Student: The target is a putative hydroxylase from Streptomyces, with this sequence: MVTHAEPHVHHTGLHLIDAEDLRRLNAEPPAMSEFIRAVKEAPEFDKHYRLWLMTVHQDGRHTPKAEKLPPAWAELLDEVVQDSFRTWLSSRTGVDLEGAALEVNVSLRDPGDYRNVHRGKPDRAMNAVLVLSEHWPENGGGTYDLWESPDRDAPARSVLPVPGSLYTVVPSDASWHSVSPVAQDAPGSLLTLALGYSMPERRS

The starting design is a 71-residue minibinder: RRFFRFSREEIEEAAEFMIKLYPEAAELFEETIAEFDRNGGDQEIAFGLFEELIKRYGPQPLPEFYQRLNR

Predicted complex (target, then binder):
């Protein structure tokens, strides 16, 4: 049982994408509107969570939904799937991602969207989340909350969704986390690119 | 122009991990960090470092659906 030693690993404060690139990713041409519409064809609504989630890469290739990405998002997707990015991420986090299968999802949360406290499946090696909204106020909600256990009154720590930043989580039996509700007066949607690394079946 | 921008600190933290796996990479990291600093944090140098590490120490077992360095 993992009791007191860091029950899961996360990294914050990695500011990877600058304001100019965030503006490119959030430009409002017809392509961006069509992209948002496509993401909103994939609701993930349940009693414990509410978001839209569109898979753009899995099984070693881009999905047909990746064709809905605006050009800048398609360029970003092409960078995040490179082996050099995986090697850097593994090196930065200390998590061995060699041989991991990668799934990439666009995640969108509007005001009131959330995810109640839960823990990841033990076969996921890492989740990495890249925050791509151009602006996000400190009080905008959508925080990634870390819990010592699901029975506590409040999270032990909260990670703000800072535009252009990346944070990571190593799921475990003790990796309780939540996403706080997006504030009703948030300036727009919380957009993220979520990278799920899973270890393949052991080969003999 | 790449989206990902790595700081000197991020490269140094990566070096600690990779040198544990491949101690002979210490010289590559030292030379690359010096060149990175000399060139104002040129991101092509940083990204090229991680591509060089794949060339030297990859390939690694990958799922059949991933592109490998040597596929």
């Amino acid at each position: 049982m993992v009791t007191h030693a860091e029950p899961h690993v996360h990294h914050t404060g990695l500011h990877l994408i600058d304001a100019e690139d965030l503006r490119r990713l959030n430009a409002e041409p017809p392509a961006m509107s069509e992209f948002i519409r496509a993401v909103k064809e994939a609701p993930e609504f349940d009693k414990h969570y509410r978001l839209w989630l569109m898979t753009v890469h899995q099984d070693g290739r881009h999905t047909p939904k990746a064709e809905k990405l605006p050009p800048a998002w398609a360029e970003l997707l092409d960078e995040v799937v490179q082996d050099s990015f995986r090697t850097w991420l593994s090196s930065r986090t200390g998590v061995d991602l060699e041989g991991a299968a990668l799934e990439v999802n666009v995640s969108l949360r509007d005001p009131g969207d959330y995810r109640n406290v839960h823990r990841g499946k033990p076969d996921r090696a890492m989740n990495a989340v890249l925050v791509l909204s151009e602006h996000w106020p400190e009080n905008g909600g959508g925080t990634y909350d870390l819990w010592e256990s699901p029975d506590r009154d409040a999270p032990a720590r909260s990670v703000l969704p800072v535009p252009g930043s990346l944070y990571t989580v190593v799921p475990s039996d003790a990796s309780w986390h939540s996403v706080s509700p997006v504030a009703q007066d948030a300036p727009g949607s919380l957009l993220t690119l979520a990278l799920g690394y899973s270890m393949p079946e052991r080969r003999s | 122009r790449r989206f990902f921008r790595f700081s000197r600190e991020e490269i140094e933290e990566a070096a600690e991990f990779m040198i544990k796996l491949y101690p002979e990479a210490a010289e590559l990291f030292e030379e690359t960090i010096a060149e990175f600093d000399r060139n104002g944090g040129d991101q092509e140098i940083a990204f090229g470092l991680f591509e060089e590490l794949i060339k030297r120490y990859g390939p690694q077992p990958l799922p059949e659906f991933y592109q490998r360095l040597n596929r």

Where does it sit?

Tutor: On a mostly helical surface. Binder Phe3 and Phe4 lie against a patch including target Leu16, Ile17, Leu76 and Phe85, while the binder's helices reach target Ser84, Trp88 and Arg92. All structures and effects of sequence changes here are computed, not measured. Each step alters the template, meaning the best design so far.

Student: What do p.Phe6Leu, p.Phe47Ser and p.Tyr66Phe do to target engagement?

Tutor: Weaker engagement is predicted. In the template, binder Phe6 touches target Trp88 and binder Phe47 touches target Ser84, while Tyr66 has no stable partner. Shrinking the phenylalanines may cost packing, but the variant cannot be placed reliably.

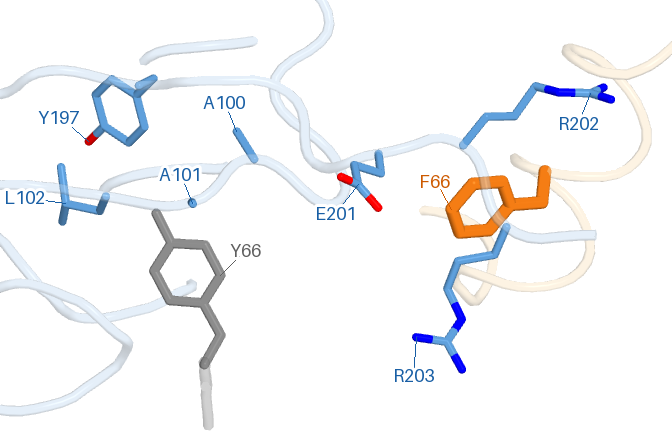
The p.Tyr66Phe substitution overlaid on the earlier pose, old side chain gray and new orange, with target Leu102 and Tyr197 in blue. In every panel, a dashed line is a polar contact in that particular model; only those that persist from model to model count as bonds in the text.

Student: What is the net effect of p.Glu10Met, p.Glu13Arg and p.Tyr66Ile?

Tutor: A net loss in predicted binding. Binder Glu10 rests against target Arg92, which Glu13 grazes. Removing two acids and adding a positive charge there is plausibly unfavorable, though the new pose is too uncertain to tell.

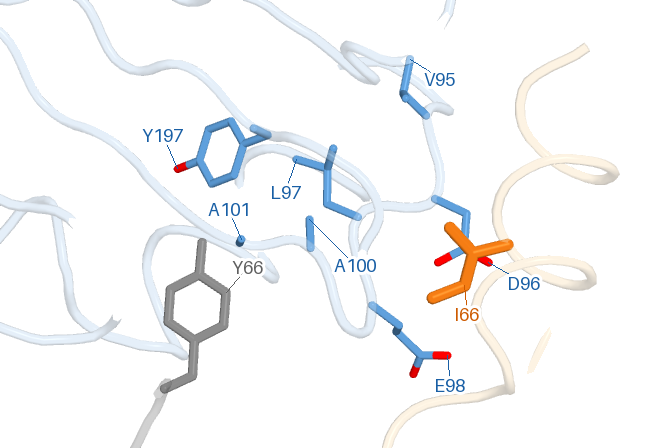
The p.Tyr66Ile substitution overlaid on the earlier pose, near target Val95, Asp96 and Tyr197.

Student: Do p.Phe4Tyr, p.Glu13Ala and p.Phe50Leu leave binding better or worse?

Tutor: Far worse, by prediction, with no dependable pose. In the template, binder Phe50 meets target Trp88, and binder Phe4 nestles among target Leu16, Leu76, Val80, Phe85 and Leu130. Burying a hydroxyl in that greasy pocket could be costly, but the substitutions cannot be judged separately.

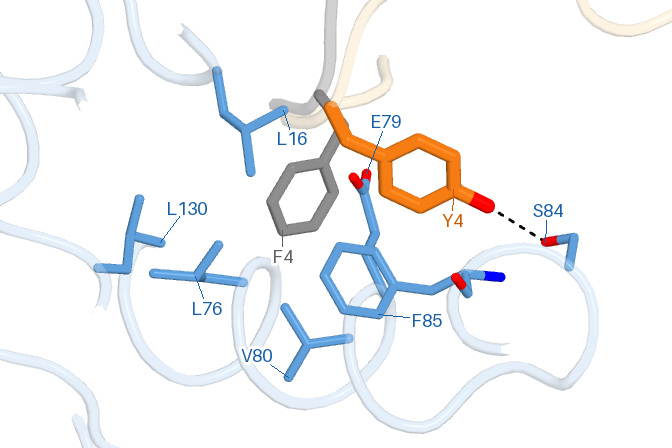
The p.Phe4Tyr substitution among target Leu16, Leu76, Phe85 and Leu130.

Student: Does the variant with p.Phe6Ile, p.Phe50Leu and p.Pro63Ala lose affinity?

Tutor: No, it gains a great deal of predicted affinity and becomes the template. The pose shifts. Binder Ile6 and Leu50 keep contact with target Trp88, and Leu50 adds target Ser91. In the binder's fourth helix, Pro63 has no stable partner, whereas Ala63 touches target Thr93 and forms a backbone-to-backbone hydrogen bond with Ser91. Alanine has the amide hydrogen that proline lacks, which may help, though no substitution earns the credit alone.

Binder Gln60 and Leu62 also reach target Gly94 and Ser91 respectively, and binder Phe4 trades target Leu76 for Trp88.

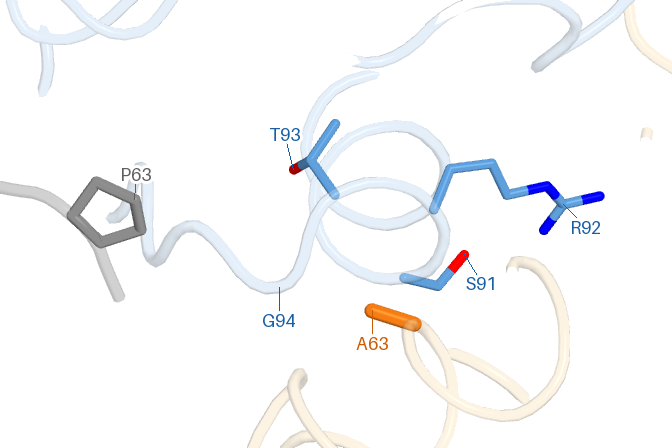
The p.Pro63Ala substitution beside target Ser91 and Thr93, with the old binder overlaid on the new pose.

Student: Do p.Glu31Arg and p.Glu51Ala make a stronger binder or a weaker one?

Tutor: A stronger one in the prediction, and both are carried into the template. Binder position 31, in the second helix, has no lasting contact either way, and position 51, in the third, still only brushes target Thr87. The contacts do not explain the gain.

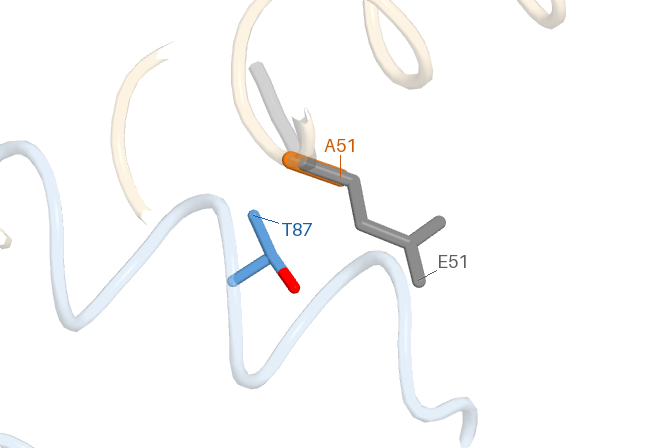
The p.Glu51Ala substitution beside target Thr87.

Student: Predict the consequence of p.Arg5Lys, p.Met18Phe and p.Gln60Glu for engagement.

Tutor: Weaker engagement is expected, so the template stays. Binder Arg5 forms salt bridges with target Asp18 and Asp21, which lysine loses despite its matching charge. Binder Gln60 hydrogen-bonds to the backbone of target Gly94, but glutamate hardly touches it, perhaps because it lacks a side-chain donor. Binder position 18 stays off the interface.

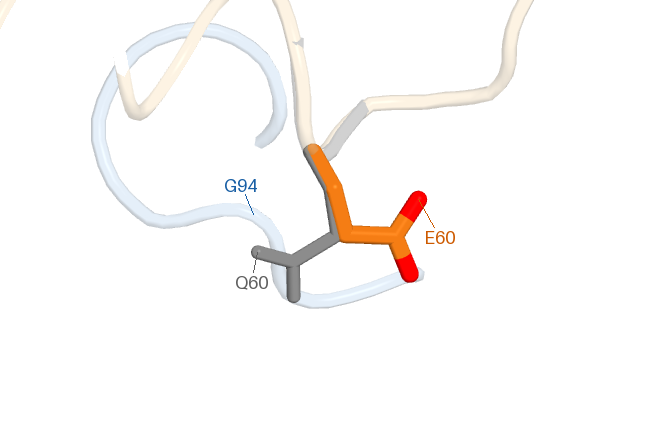
The p.Gln60Glu substitution beside target Gly94.

Student: What is the net effect of p.Glu10Asp and p.Phe47Ile?

Tutor: A net loss in modelled binding. Binder Asp10 preserves the salt bridge that Glu10 makes with target Arg92. Binder Ile47 keeps target Ser84 but exchanges Trp88 for Thr87, so lost aromatic packing may matter. Binder Phe4 also loses its backbone hydrogen bond to target Glu79.

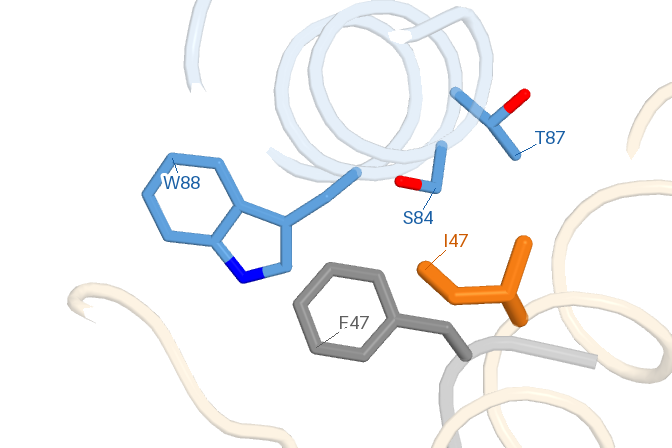
The p.Phe47Ile substitution near target Ser84, Thr87 and Trp88.

Student: Tell me whether p.Phe4Asn, p.Arg5Leu and p.Arg71His leave binding better or worse.

Tutor: Much worse, as computed. Small, polar Asn4 abandons the target's hydrophobic pocket, and Leu5 cannot pair with target Asp18 and Asp21. Binder Phe3 picks up target Leu16, Val80 and Phe85, seemingly filling the vacancy, but gives up Asp21 and Leu25. Binder position 71 remains unengaged.

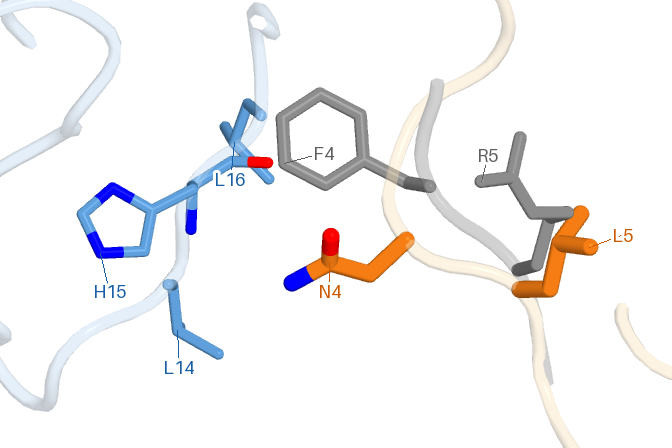
The p.Phe4Asn and p.Arg5Leu substitutions near target His15 and Leu16, with the old binder overlaid on the new pose.

Student: Do p.Phe3Trp, p.Glu10Tyr and p.Leu50Ala cost affinity?

Tutor: Yes, predicted affinity falls sharply. Binder Trp3 keeps the partners of Phe3, while Tyr10 replaces the salt bridge to target Arg92 with packing and a hydrogen bond. Binder Ala50 no longer reaches target Trp88 or Ser91, and binder Tyr66 loses its packing against Ser91 and hydrogen bond to Arg92. The damage may therefore lie along the binder's helices.

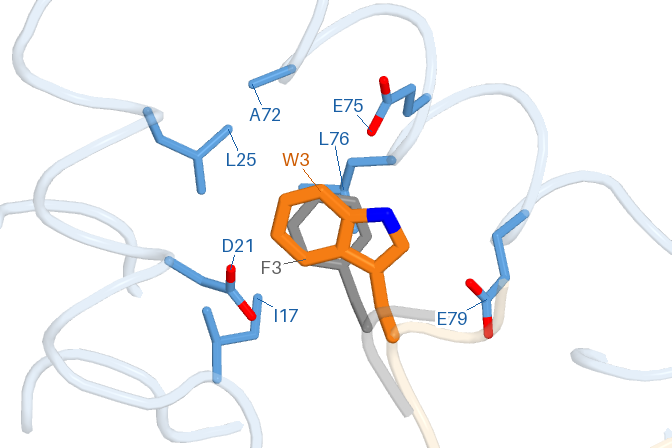
The p.Phe3Trp substitution among target Ile17, Leu25 and Leu76.

Student: Is the variant with p.Phe3Ile and p.Gln60Glu a stronger binder or a weaker one?

Tutor: A weaker one, by prediction. Binder Ile3 retains target Ile17, Leu76 and the backbone bond to Glu79, but loses the ring's reach to Asp21, Leu25 and Glu75. Binder Glu60 again forfeits the bond to target Gly94. Either loss could contribute.

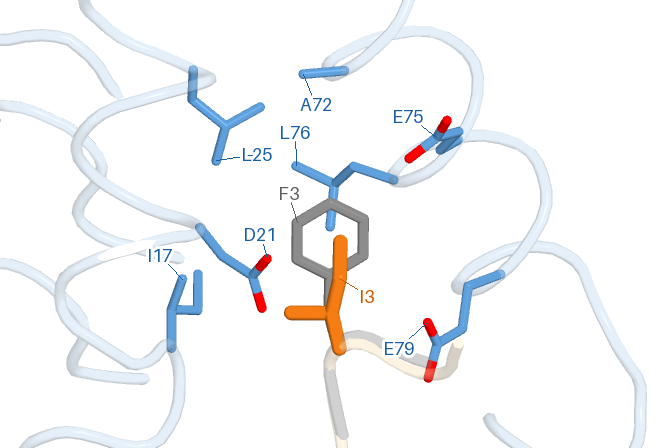
The p.Phe3Ile substitution among target Ile17, Leu25 and Leu76.

Student: How should p.Phe3Glu and p.Phe47Tyr affect engagement?

Tutor: Far weaker engagement is predicted. Binder Glu3 gives up the ring's packing and sits near target Asp18, where like charges probably repel. The pose shifts, and neither binder position 3 nor 4 keeps its backbone bond to target Glu79. Binder Tyr47 still meets target Ser84 and Trp88.

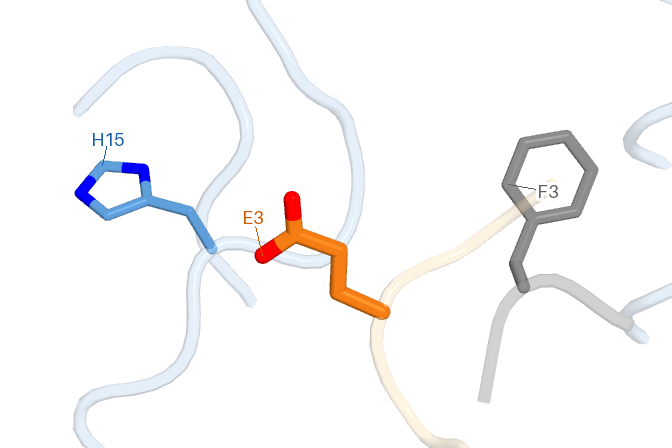
The p.Phe3Glu substitution near target His15, with the old binder overlaid on the new pose.

Student: What is the net effect of p.Phe3Gln and p.Glu10Ala?

Tutor: A large net loss in computed binding. Binder Gln3 hydrogen-bonds to target Asp21 but lets go of Leu25, Glu75 and Leu76, and binder Ala10 has no charge to pair with target Arg92. The new polar bond apparently cannot cover those losses.

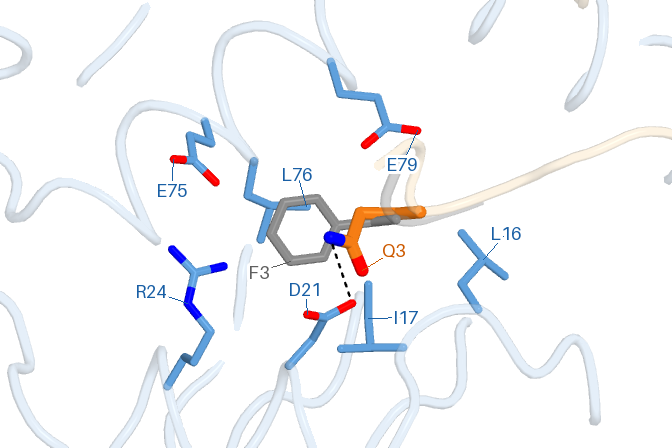
The p.Phe3Gln substitution near target Ile17, Asp21 and Glu79.

Student: Is binding better or worse with p.Phe3Ile, p.Ile54Leu and p.Gln60Glu?

Tutor: Far worse, in the prediction. Binder Ile3 and Glu60 shed contacts much as before. In the third helix, Ile54 lies against target Thr87, Ser90 and Ser91, but leucine misses Ser90, and binder Leu50 slips off Ser91. Only p.Ile54Leu separates this variant from the earlier, less damaging pair, suggesting that side-chain shape matters here.

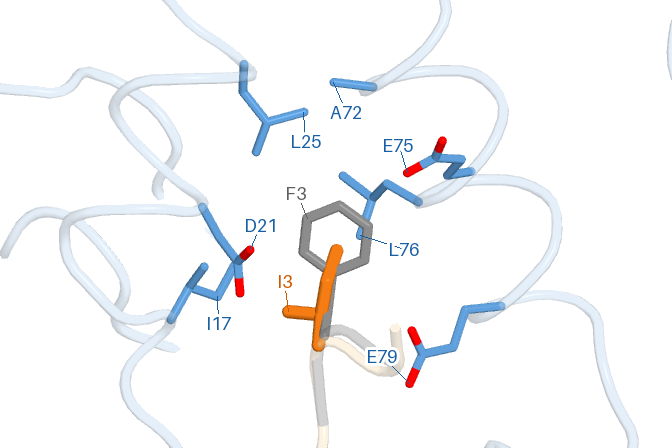
The p.Phe3Ile substitution near target Ile17, Asp21 and Leu76.

Student: Does the variant with p.Phe47Glu and p.Pro59Arg lose affinity?

Tutor: Yes, a large loss is predicted. Binder Pro59 touches target Ser90 and Gly94, and arginine trades Ser90 for a salt bridge with Asp96. Meanwhile, binder Glu47 loses target Trp88. An exposed salt bridge may be poor compensation for aromatic packing and proline's rigidity.

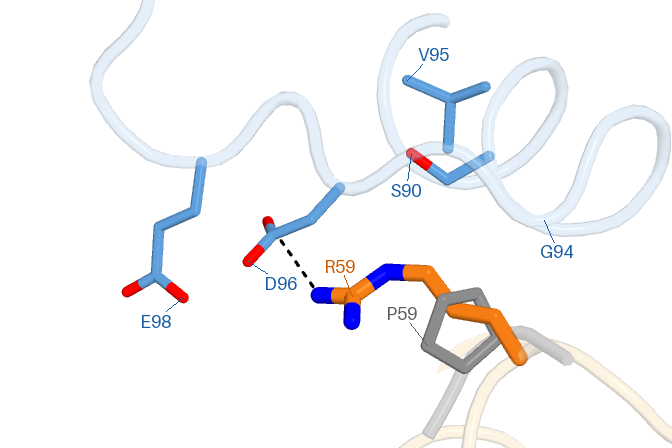
The p.Pro59Arg substitution near target Ser90, Gly94 and Asp96.

Student: Do p.Arg1Trp, p.Glu10Arg and p.Ile54Tyr give a stronger binder or a weaker one?

Tutor: A much weaker one, as modelled. Binder Arg1 only skims target Glu79, whereas tryptophan covers Glu79, Gln82, Ser84 and Phe85. Binder Tyr54 gains a hydrogen bond to target Asp96 but loses Ser91, and reversing the charge at binder position 10 breaks the bridge to target Arg92. New contacts need not outweigh lost ones.

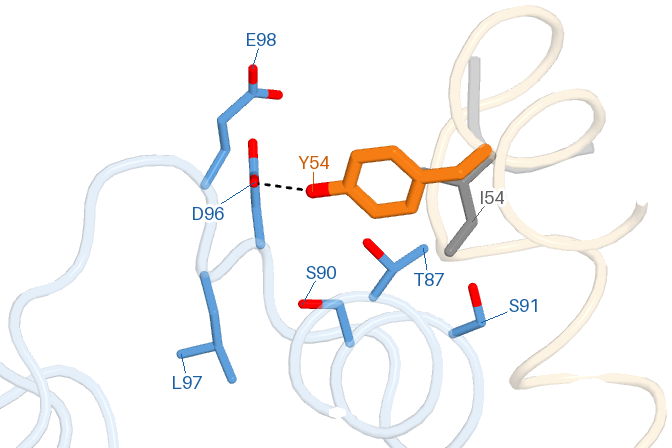
The p.Ile54Tyr substitution near target Thr87, Ser90 and Asp96.

Student: Predict the consequence of p.Phe3Trp, p.Phe4Met and p.Ile54Ser.

Tutor: Much weaker engagement is expected. Binder Trp3 adds target Arg24 and Ala72, but binder Met4 loses target Ile17, Trp88 and Leu130, and binder Ser54 merely grazes target Thr87. Both smaller side chains probably leave space unfilled.

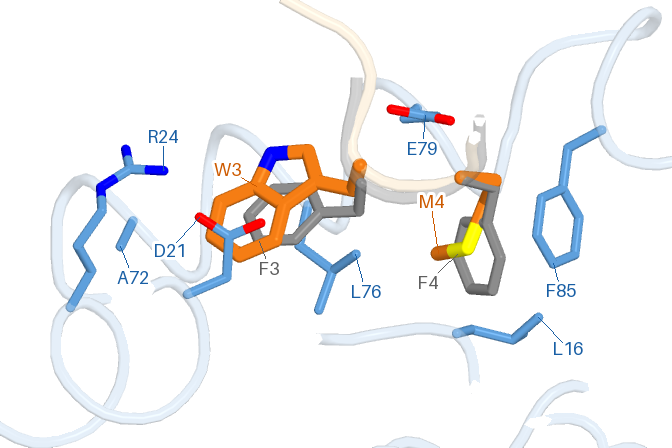
The p.Phe3Trp and p.Phe4Met substitutions among target Leu16, Arg24, Leu76 and Phe85.

Student: What is the net effect of p.Phe3Lys and p.Glu10Tyr?

Tutor: A net loss in predicted binding. Binder Lys3 forms a salt bridge with target Asp18 but leaves Leu25 and Leu76, and the loop's backbone bonds to target Glu79 disappear. Binder Tyr10 again meets target Arg92 without pairing charges. Lysine seems to draw the loop from its seat.

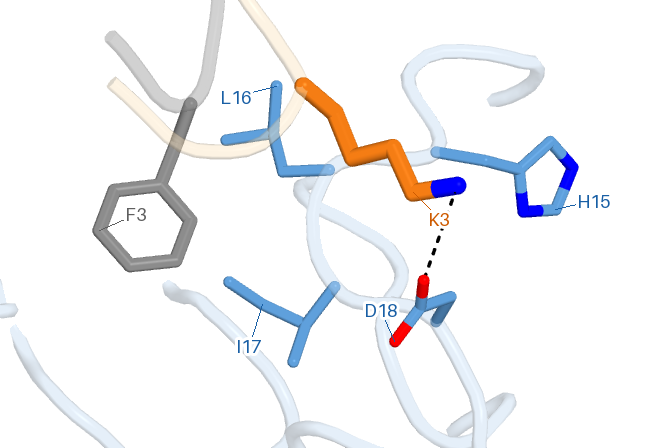
The p.Phe3Lys substitution near target Leu16, Ile17 and Asp18, with the old binder overlaid on the new pose.

Student: Do p.Phe3Pro, p.Phe47Tyr and p.Gly48Lys leave binding better or worse?

Tutor: Far worse, by prediction. Binder Pro3 touches only target Leu16 and loses the backbone bond to Glu79, consistent with its missing amide hydrogen. Binder Phe4 loses target Leu16 and Ile17, binder Tyr47 misses target Trp88 this time, and binder position 48 still has no regular partner.

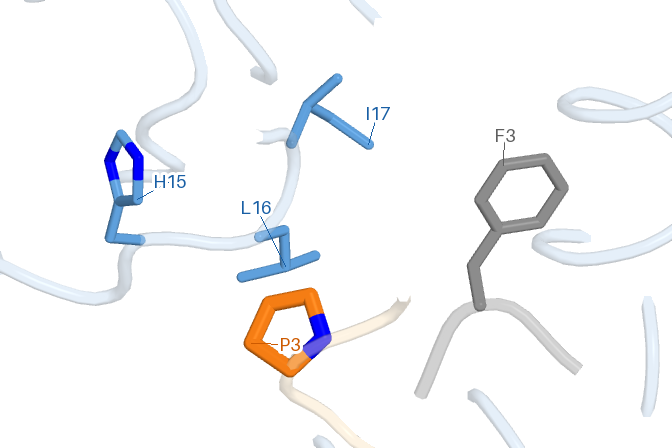
The p.Phe3Pro substitution near target Leu16 and Ile17, with the old binder overlaid on the new pose.

Student: Which design ranks highest overall?

Tutor: The template from the fifth step, carrying p.Phe6Ile, p.Glu31Arg, p.Phe50Leu, p.Glu51Ala and p.Pro63Ala. Its predicted binding is far better than the starting design's, and its interface is modelled with confidence. Its sequence is: RRFFRISREEIEEAAEFMIKLYPEAAELFERTIAEFDRNGGDQEIAFGLLAELIKRYGPQPLAEFYQRLNR

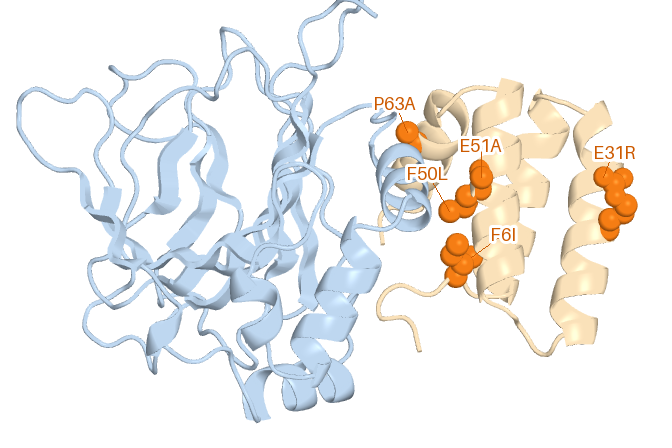
The final complex, target pale blue and binder pale orange, with side chains that differ from the start as orange spheres.

Student: What does this target want from a binder?

Tutor: The predictions favor an aromatic pair in the binder's opening loop: Phe3 against target Ile17, Leu25 and Leu76, and Phe4 against target Leu16, Phe85, Trp88 and Leu130, both with backbone bonds to target Glu79. They also favor complementary charges nearby, with binder Arg5 facing target Asp18 and Asp21, and binder Glu10 facing target Arg92.

Along the target helix bearing Trp88, they favor well-fitted hydrophobic side chains: binder Ile6, Phe47, Leu50 and Ile54. At its end, binder Gln60, Ala63 and Tyr66 supply hydrogen bonds to target Gly94, Ser91 and Arg92 respectively.

Because the substitutions come in groups, these individual preferences are inferences. The predictions argue against polar residues at binder positions 3 and 4, proline at 3 or 63, shrinking Phe47, Leu50 or Ile54, and giving up established packing or salt bridges for new contacts at the edge.